# Reshaping a minibinder against HosA

The starting design is a 71-residue helical minibinder that rests its second and third helices against HosA, a transcriptional regulator from Alphaproteobacteria. Every structure and binding outcome here is a computational prediction, and none comes from an assay.

Target sequence: MRNLLVLRDIHQKGRVMKAHGMVGHMIRRLNQLSTQVFFRHMQEAGLDLTSVQFAAMDAILENPGIDQAGVAGLIGYDRATIGGVIDRLVQKGLVARQVSKRDRRAREVALTPEGEALFQRMLPIVAGLQAEIVGRLTPEEQAIFFKLARKAIGEDRDEPRPE

Starting binder: MSLLNRVYTLEELKKEFEKVEKLYEAGESEKAQKVYNFALLQFYNRIKKGEDSEKVLKEMFIYAEKYKKLQ

The two are predicted to dock like this:
């Protein structure tokens, strides 16, 4: 194994990652595809927003009074990443911050009127592009993919679980 | 403005897709895209309002495939 890696470094092309074939790598590649499809549709619509920025705006709109830590937890990103995302949204005039009256360290966030208007404009575009992300799959395969993904992340249950 | 002010039935969404097809055949591809995007959003709204996601997504992906074939 060590000699094989040295030979590939010599050629500098066709490098093989050790993580290739691992599920974590496949998830990263799927996320890259999702990001590329999202970015292309945003460019076509003349919009300068990322999928994470959209997800943050969605969480903020649907959860009045949410703070930055709550946004990070809700959309599944670390606090540092979401802090930067929200900084950019504030810079763009799409999100406003205010200090929580209950906890001075908490920064409550809300969409501005401009942010809400933009979000409503984006929502059908984002809905329309989703099937393209896994568009190499048949419709039946896409439905199965979604079901298995929900199962894998623990969001597949319609019934209450006994404690 | 709320795009999710009511729940569309599958029959209503079939009619929206008929509009997509007619617009595309008439060379109005940008308008067809907007109607298509709206229709797909309404499928997601049915899930948000409690319809079974597996059923709704199967219906939706059939129309997504049909739209892909128009292009």
């Amino acid at each position: 194994m060590r000699n094989l890696l040295v030979l590939r470094d010599i050629h500098q092309k066709g490098r093989v990652m050790k993580a290739h074939g691992m599920v974590g790598h496949m998830i990263r590649r799927l996320n890259q595809l999702s990001t590329q499809v999202f970015f292309r549709h945003m460019q076509e619509a003349g919009l300068d927003l990322t999928s994470v920025q959209f997800a943050a705006m969605d969480a903020i709109l649907e959860n009045p009074g949410i703070d930055q830590a709550g946004v990070a937890g809700l959309i599944g990103y670390d606090r540092a990443t979401i802090g930067g995302v929200i900084d950019r949204l504030v810079q763009k005039g799409l999100v406003a911050r205010q200090v929580s009256k209950r906890d001075r360290r908490a920064r409550e966030v809300a969409l501005t009127p401009e942010g809400e208007a933009l979000f409503q404009r984006m929502l059908p575009i984002v809905a329309g592009l989703q099937a393209e992300i896994v568009g190499r799959l048949t419709p039946e395969e896409q439905a199965i993919f979604f079901k298995l993904a929900r199962k894998a992340i623990g969001e597949d249950r319609d019934e209450p679980r006994p404690e | 403005m709320s795009l999710l002010n009511r729940v569309y039935t599958l029959e209503e969404l079939k009619k929206e897709f008929e509009k997509v097809e007619k617009l595309y055949e008439a060379g109005e591809s940008e308008k067809a895209q907007k109607v298509y995007n709206f229709a797909l959003l309404q499928f997601y709204n049915r899930i948000k309002k409690g319809e079974d996601s597996e059923k709704v997504l199967k219906e939706m992906f059939i129309y997504a495939e049909k739209y892909k074939k128009l292009q």

On binder helix 2, Asn37, Leu40, Leu41 and Tyr44 lie along the target helix spanning Leu123 to Gln130. On helix 3, Leu57 meets target Phe146, while Phe61 nestles among target Ala131, Pro139, Gln142 and Ala143. Salt bridges and hydrogen bonds accompany these largely nonpolar contacts. Each design makes a swap in the binder and is compared with the running best, initially this starting design.

## 1. p.Leu41Ile

The p.Leu41Ile variant's predicted engagement with the target fades sharply. Leu41 sits against target Leu123, Pro124 and Ala127, whereas with isoleucine the binder cannot be placed reliably. Branching nearer the backbone may spoil the fit despite the equal size, so leucine stays.

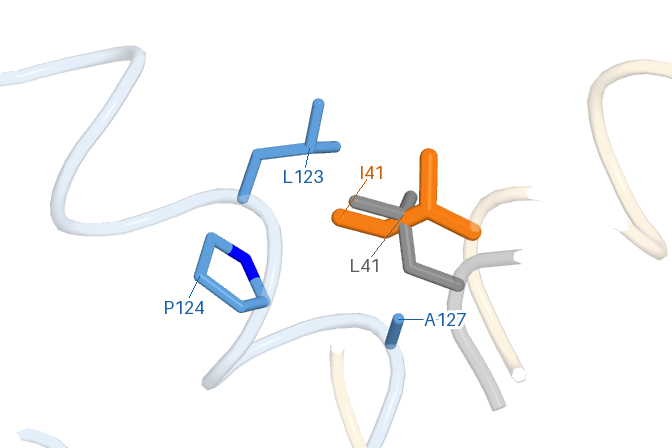
The p.Leu41Ile swap beside target Leu123, Pro124 and Ala127, with the old side chain gray, the new one orange and target residues blue. Throughout, dashed lines are the polar contacts of just the one model drawn; the discussion ignores those that don't recur across predictions.

## 2. p.Asn37Phe

For p.Asn37Phe, the predicted direction of binding is downward. Asn37 touches target Pro124; phenylalanine also reaches Ile125 and Gly128, and binder Gln71 picks up target Glu132. These added contacts do not explain the decline, a reminder that touching more surface need not help. Asparagine stays.

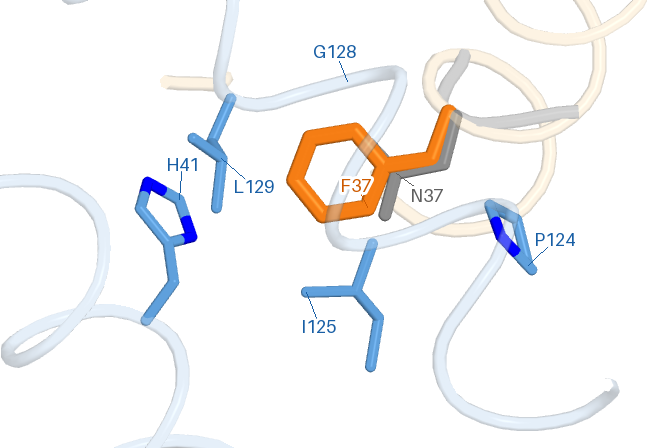
The p.Asn37Phe swap with target His41, Pro124, Ile125, Gly128 and Leu129.

## 3. p.Leu40Phe

Should the binder carry p.Leu40Phe, its affinity is expected to fall. Leu40 covers target Ala127 and Gly128, but phenylalanine keeps only Gly128. Such small residues leave the target backbone exposed, probably offering no hollow for a bulky ring. The swap is dropped.

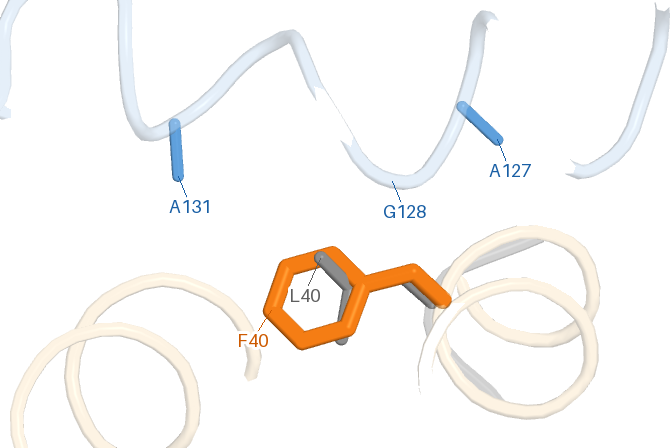
The p.Leu40Phe swap with target Ala127, Gly128 and Ala131.

## 4. p.Glu65Met

With p.Glu65Met, modelled engagement weakens greatly. Glu65 on helix 3 leans against target Pro139, which methionine only grazes. Hydrogen bonds from binder Ser53 to target Arg150 and from binder Lys68 to the target Gly135 backbone also vanish, suggesting that the whole helix sits differently. Glutamate stays.

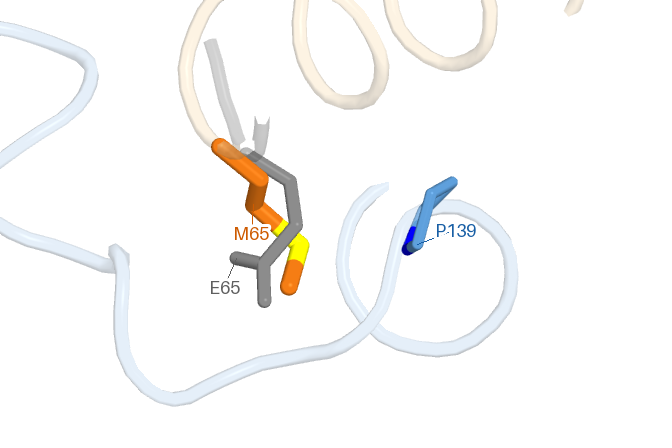
The p.Glu65Met swap beside target Pro139.

## 5. p.Phe61Ile

The binding forecast for p.Phe61Ile points steeply downward. The original ring spans target Ala131, Pro139, Gln142 and Ala143, while the variant yields no trustworthy bound arrangement. Isoleucine is also hydrophobic, but presumably lacks the reach and flat face to fill this space. The swap is set aside.

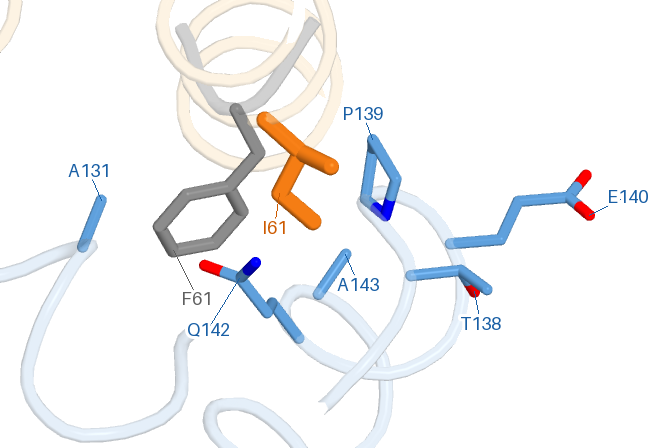
The p.Phe61Ile variant laid onto the earlier pose, with target residues including Ala131, Pro139, Gln142 and Ala143.

## 6. p.Lys48Arg

If the binder carries p.Lys48Arg, its predicted affinity holds about steady. Either side chain forms a salt bridge from helix 2 to target Glu62, so the shape of the positive group seems to matter little. The running best keeps lysine.

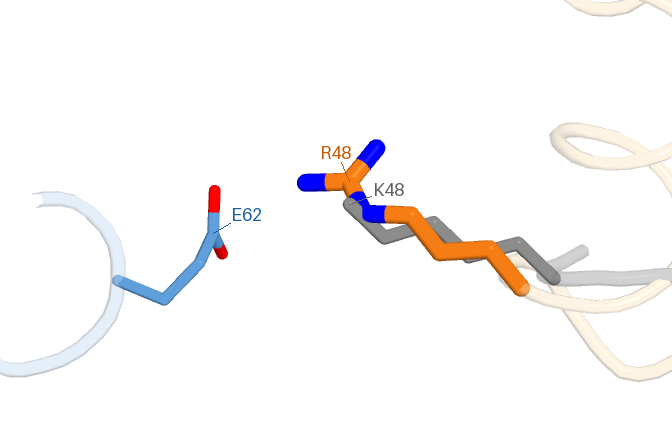
The p.Lys48Arg swap beside target Glu62.

## 7. p.Ser53Glu

The p.Ser53Glu variant's engagement is predicted to intensify. On helix 3, serine's hydrogen bond to target Arg150 becomes a salt bridge. Pairing opposite charges plausibly outweighs the losses elsewhere: binder Leu3 leaves target Pro124, and binder Glu54 gives up its packing and salt bridge with target Lys147. This design becomes the running best.

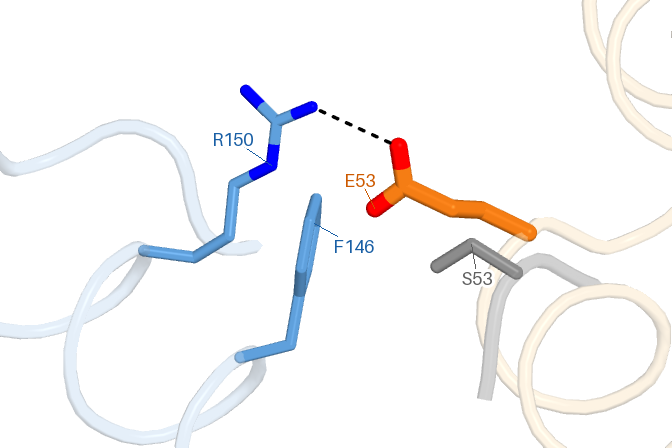
The p.Ser53Glu swap with target Phe146 and Arg150.

## 8. p.Lys68Met

For p.Lys68Met, computed binding moves in no clear direction. Lys68, late in helix 3, donates a hydrogen bond to the backbone of target Gly135; methionine cannot, and merely brushes target Glu132. That bond appears dispensable, perhaps because water competes for it. Lysine is retained.

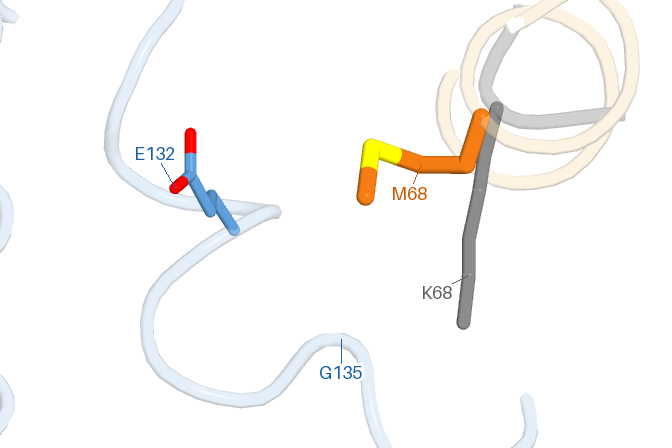
The p.Lys68Met swap with target Glu132 and Gly135.

## 9. p.Tyr36Ser

Should the binder carry p.Tyr36Ser, its modelled affinity falls. Tyr36 only skims target Gly128, and serine makes no lasting contact. Binder Glu53 gains packing against target Arg150, but binder Leu40 loses target Ala127. The ring may support its helix 2 neighbors, and it stays.

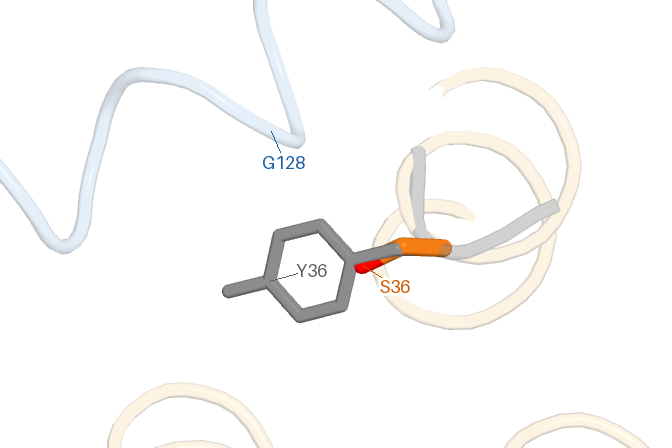
The p.Tyr36Ser swap beside target Gly128.

## 10. p.Leu40Ala

With p.Leu40Ala, predicted engagement strengthens. Alanine keeps target Ala127 and releases Gly128, while binder Leu3, Asn37 and Glu53 gain contacts with target Pro124, Ile125 and Phe146, respectively. Since phenylalanine here does worse than leucine, less bulk probably lets the helices settle together. The swap joins p.Ser53Glu in the running best.

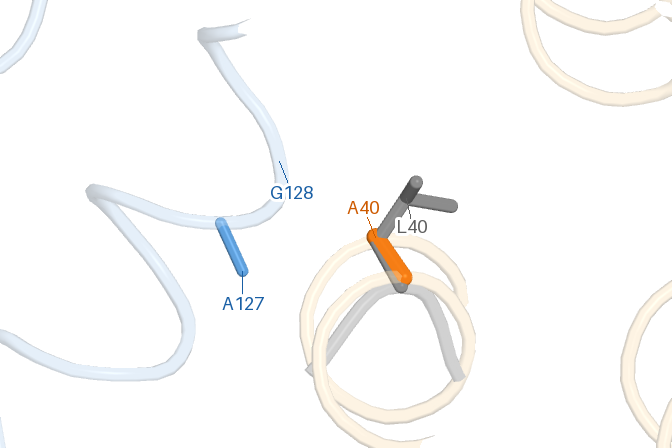
The p.Leu40Ala swap with target Ala127 and Gly128.

## 11. p.Lys58Arg

The binding forecast for p.Lys58Arg is essentially flat. Arginine preserves this helix 3 position's contact with target Ala143 and adds a salt bridge to target Glu140, while binder Leu3 slips off target Pro124. An extra charge pair is thus no guarantee of progress, and lysine stays.

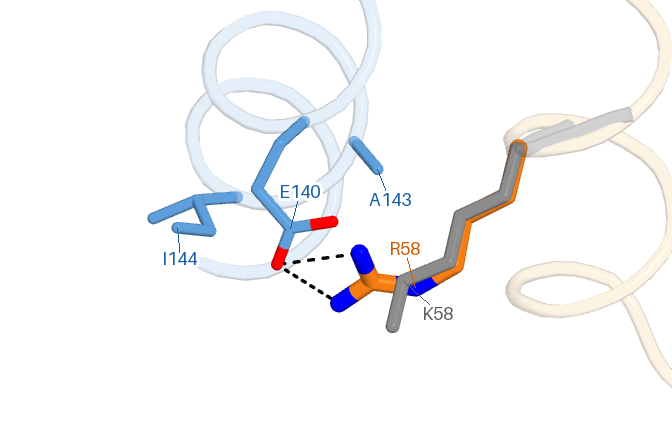
The p.Lys58Arg swap with target Glu140, Ala143 and Ile144.

## 12. p.Val20Ile

If the binder carries p.Val20Ile, its affinity is expected to rise. Neither side chain at this helix 1 position contacts the target consistently. However, binder Leu4 now meets target Gln120 and Pro124, and binder Phe38 reaches that proline as binder Leu3 leaves it. The extra carbon may adjust the binder's internal packing, shaping the interface indirectly. The swap is carried forward.

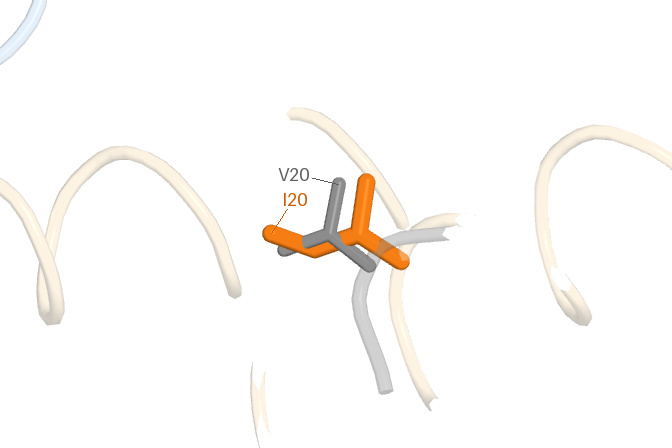
The p.Val20Ile swap, with no target residue near enough to draw.

## 13. p.Leu57Lys

The p.Leu57Lys variant's computed engagement fades severely. Lysine still lies against target Phe146, but binder Leu4 and Phe38 lose their new target contacts. Placing a charge where leucine offers a nonpolar surface is probably costly, even though the contact survives. Leucine stays.

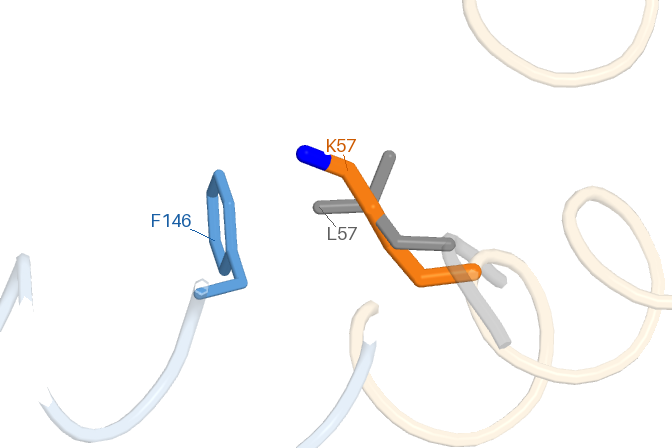
The p.Leu57Lys swap beside target Phe146.

## 14. p.Glu65Asn

For p.Glu65Asn, predicted binding heads downward. Both residues rest on target Pro139, so the contacts leave the decline unexplained. Because methionine also fares poorly here, glutamate's charge, perhaps combined with its length, may matter. The swap is dropped.

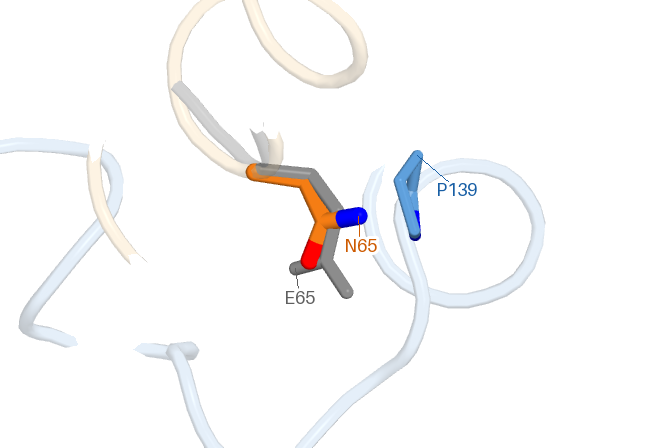
The p.Glu65Asn swap beside target Pro139.

## 15. p.Phe61Tyr

Should the binder carry p.Phe61Tyr, its predicted affinity stays much the same. Tyrosine preserves the contacts with target Ala131, Pro139, Gln142 and Ala143. Set beside the isoleucine result, this suggests that the site needs a ring and tolerates a hydroxyl. The running best keeps phenylalanine.

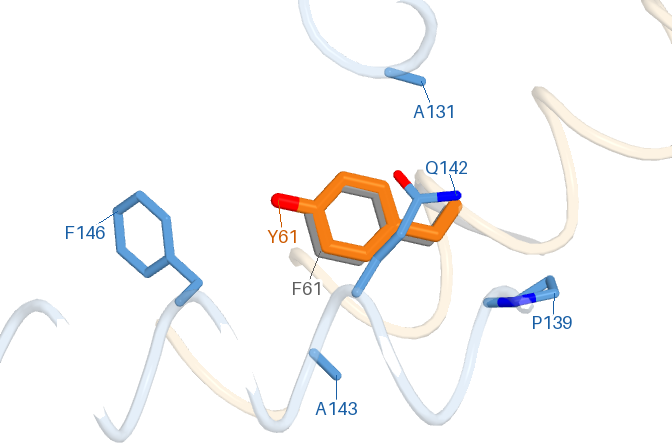
The p.Phe61Tyr swap with target Ala131, Pro139, Gln142, Ala143 and Phe146.

## 16. p.Glu51Arg

With p.Glu51Arg, modelled engagement drops steeply. Glu51, in the loop between helices 2 and 3, lightly contacts target Arg161. Arginine finds no stable partner, and binder Leu4 and Phe38 again lose their target contacts. Reversing the charge may repel target Arg161 and shift the binder. Glutamate stays.

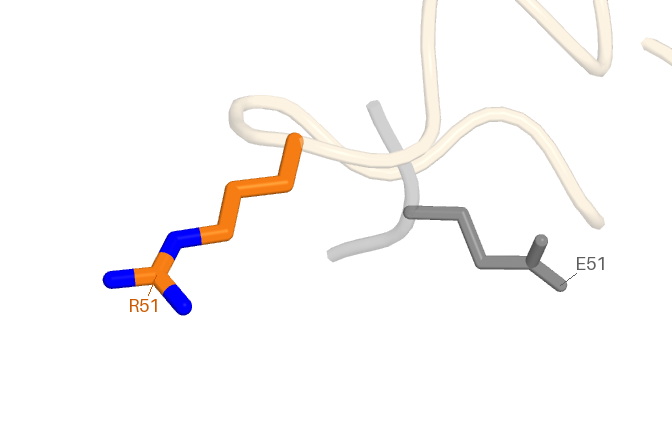
The p.Glu51Arg swap with the old binder laid onto the new pose and no target residue near enough to draw.

## The final design

The overall best is design 12, which combines p.Ser53Glu, p.Leu40Ala and p.Val20Ile. It is predicted to bind far better than the starting design, with a confidently modelled interface. Here binder Glu54 again pairs with target Lys147, and binder Asp52 forms a salt bridge with target Arg161.

Final binder: MSLLNRVYTLEELKKEFEKIEKLYEAGESEKAQKVYNFAALQFYNRIKKGEDEEKVLKEMFIYAEKYKKLQ

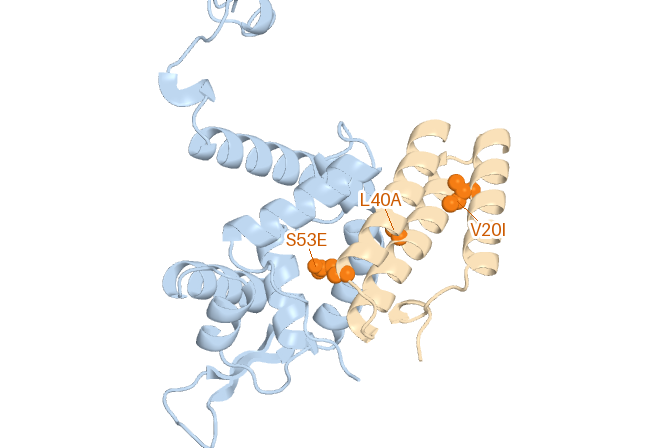
The final complex, with the target pale blue, the binder pale orange and the side chains that differ from the start as orange spheres.

## What HosA wants from a binder

The predictions favor a closely fitted nonpolar center: binder Leu41 against target Leu123, Pro124 and Ala127, binder Leu57 against target Phe146, and phenylalanine or tyrosine at binder position 61. They prefer a small alanine at binder position 40, with Tyr36 and Ile20 apparently giving indirect support.

Around that center, they favor glutamate at binder positions 51 and 53, near target Arg161 and Arg150, and at 65, beside target Pro139. Lysine and arginine serve about equally at binder positions 48 and 58, and position 68 tolerates methionine.

In the binder, the predictions argue against isoleucine at 41 or 61, phenylalanine at 37 or 40, serine at 36, positive charge at 51 or 57, and methionine or asparagine at 65.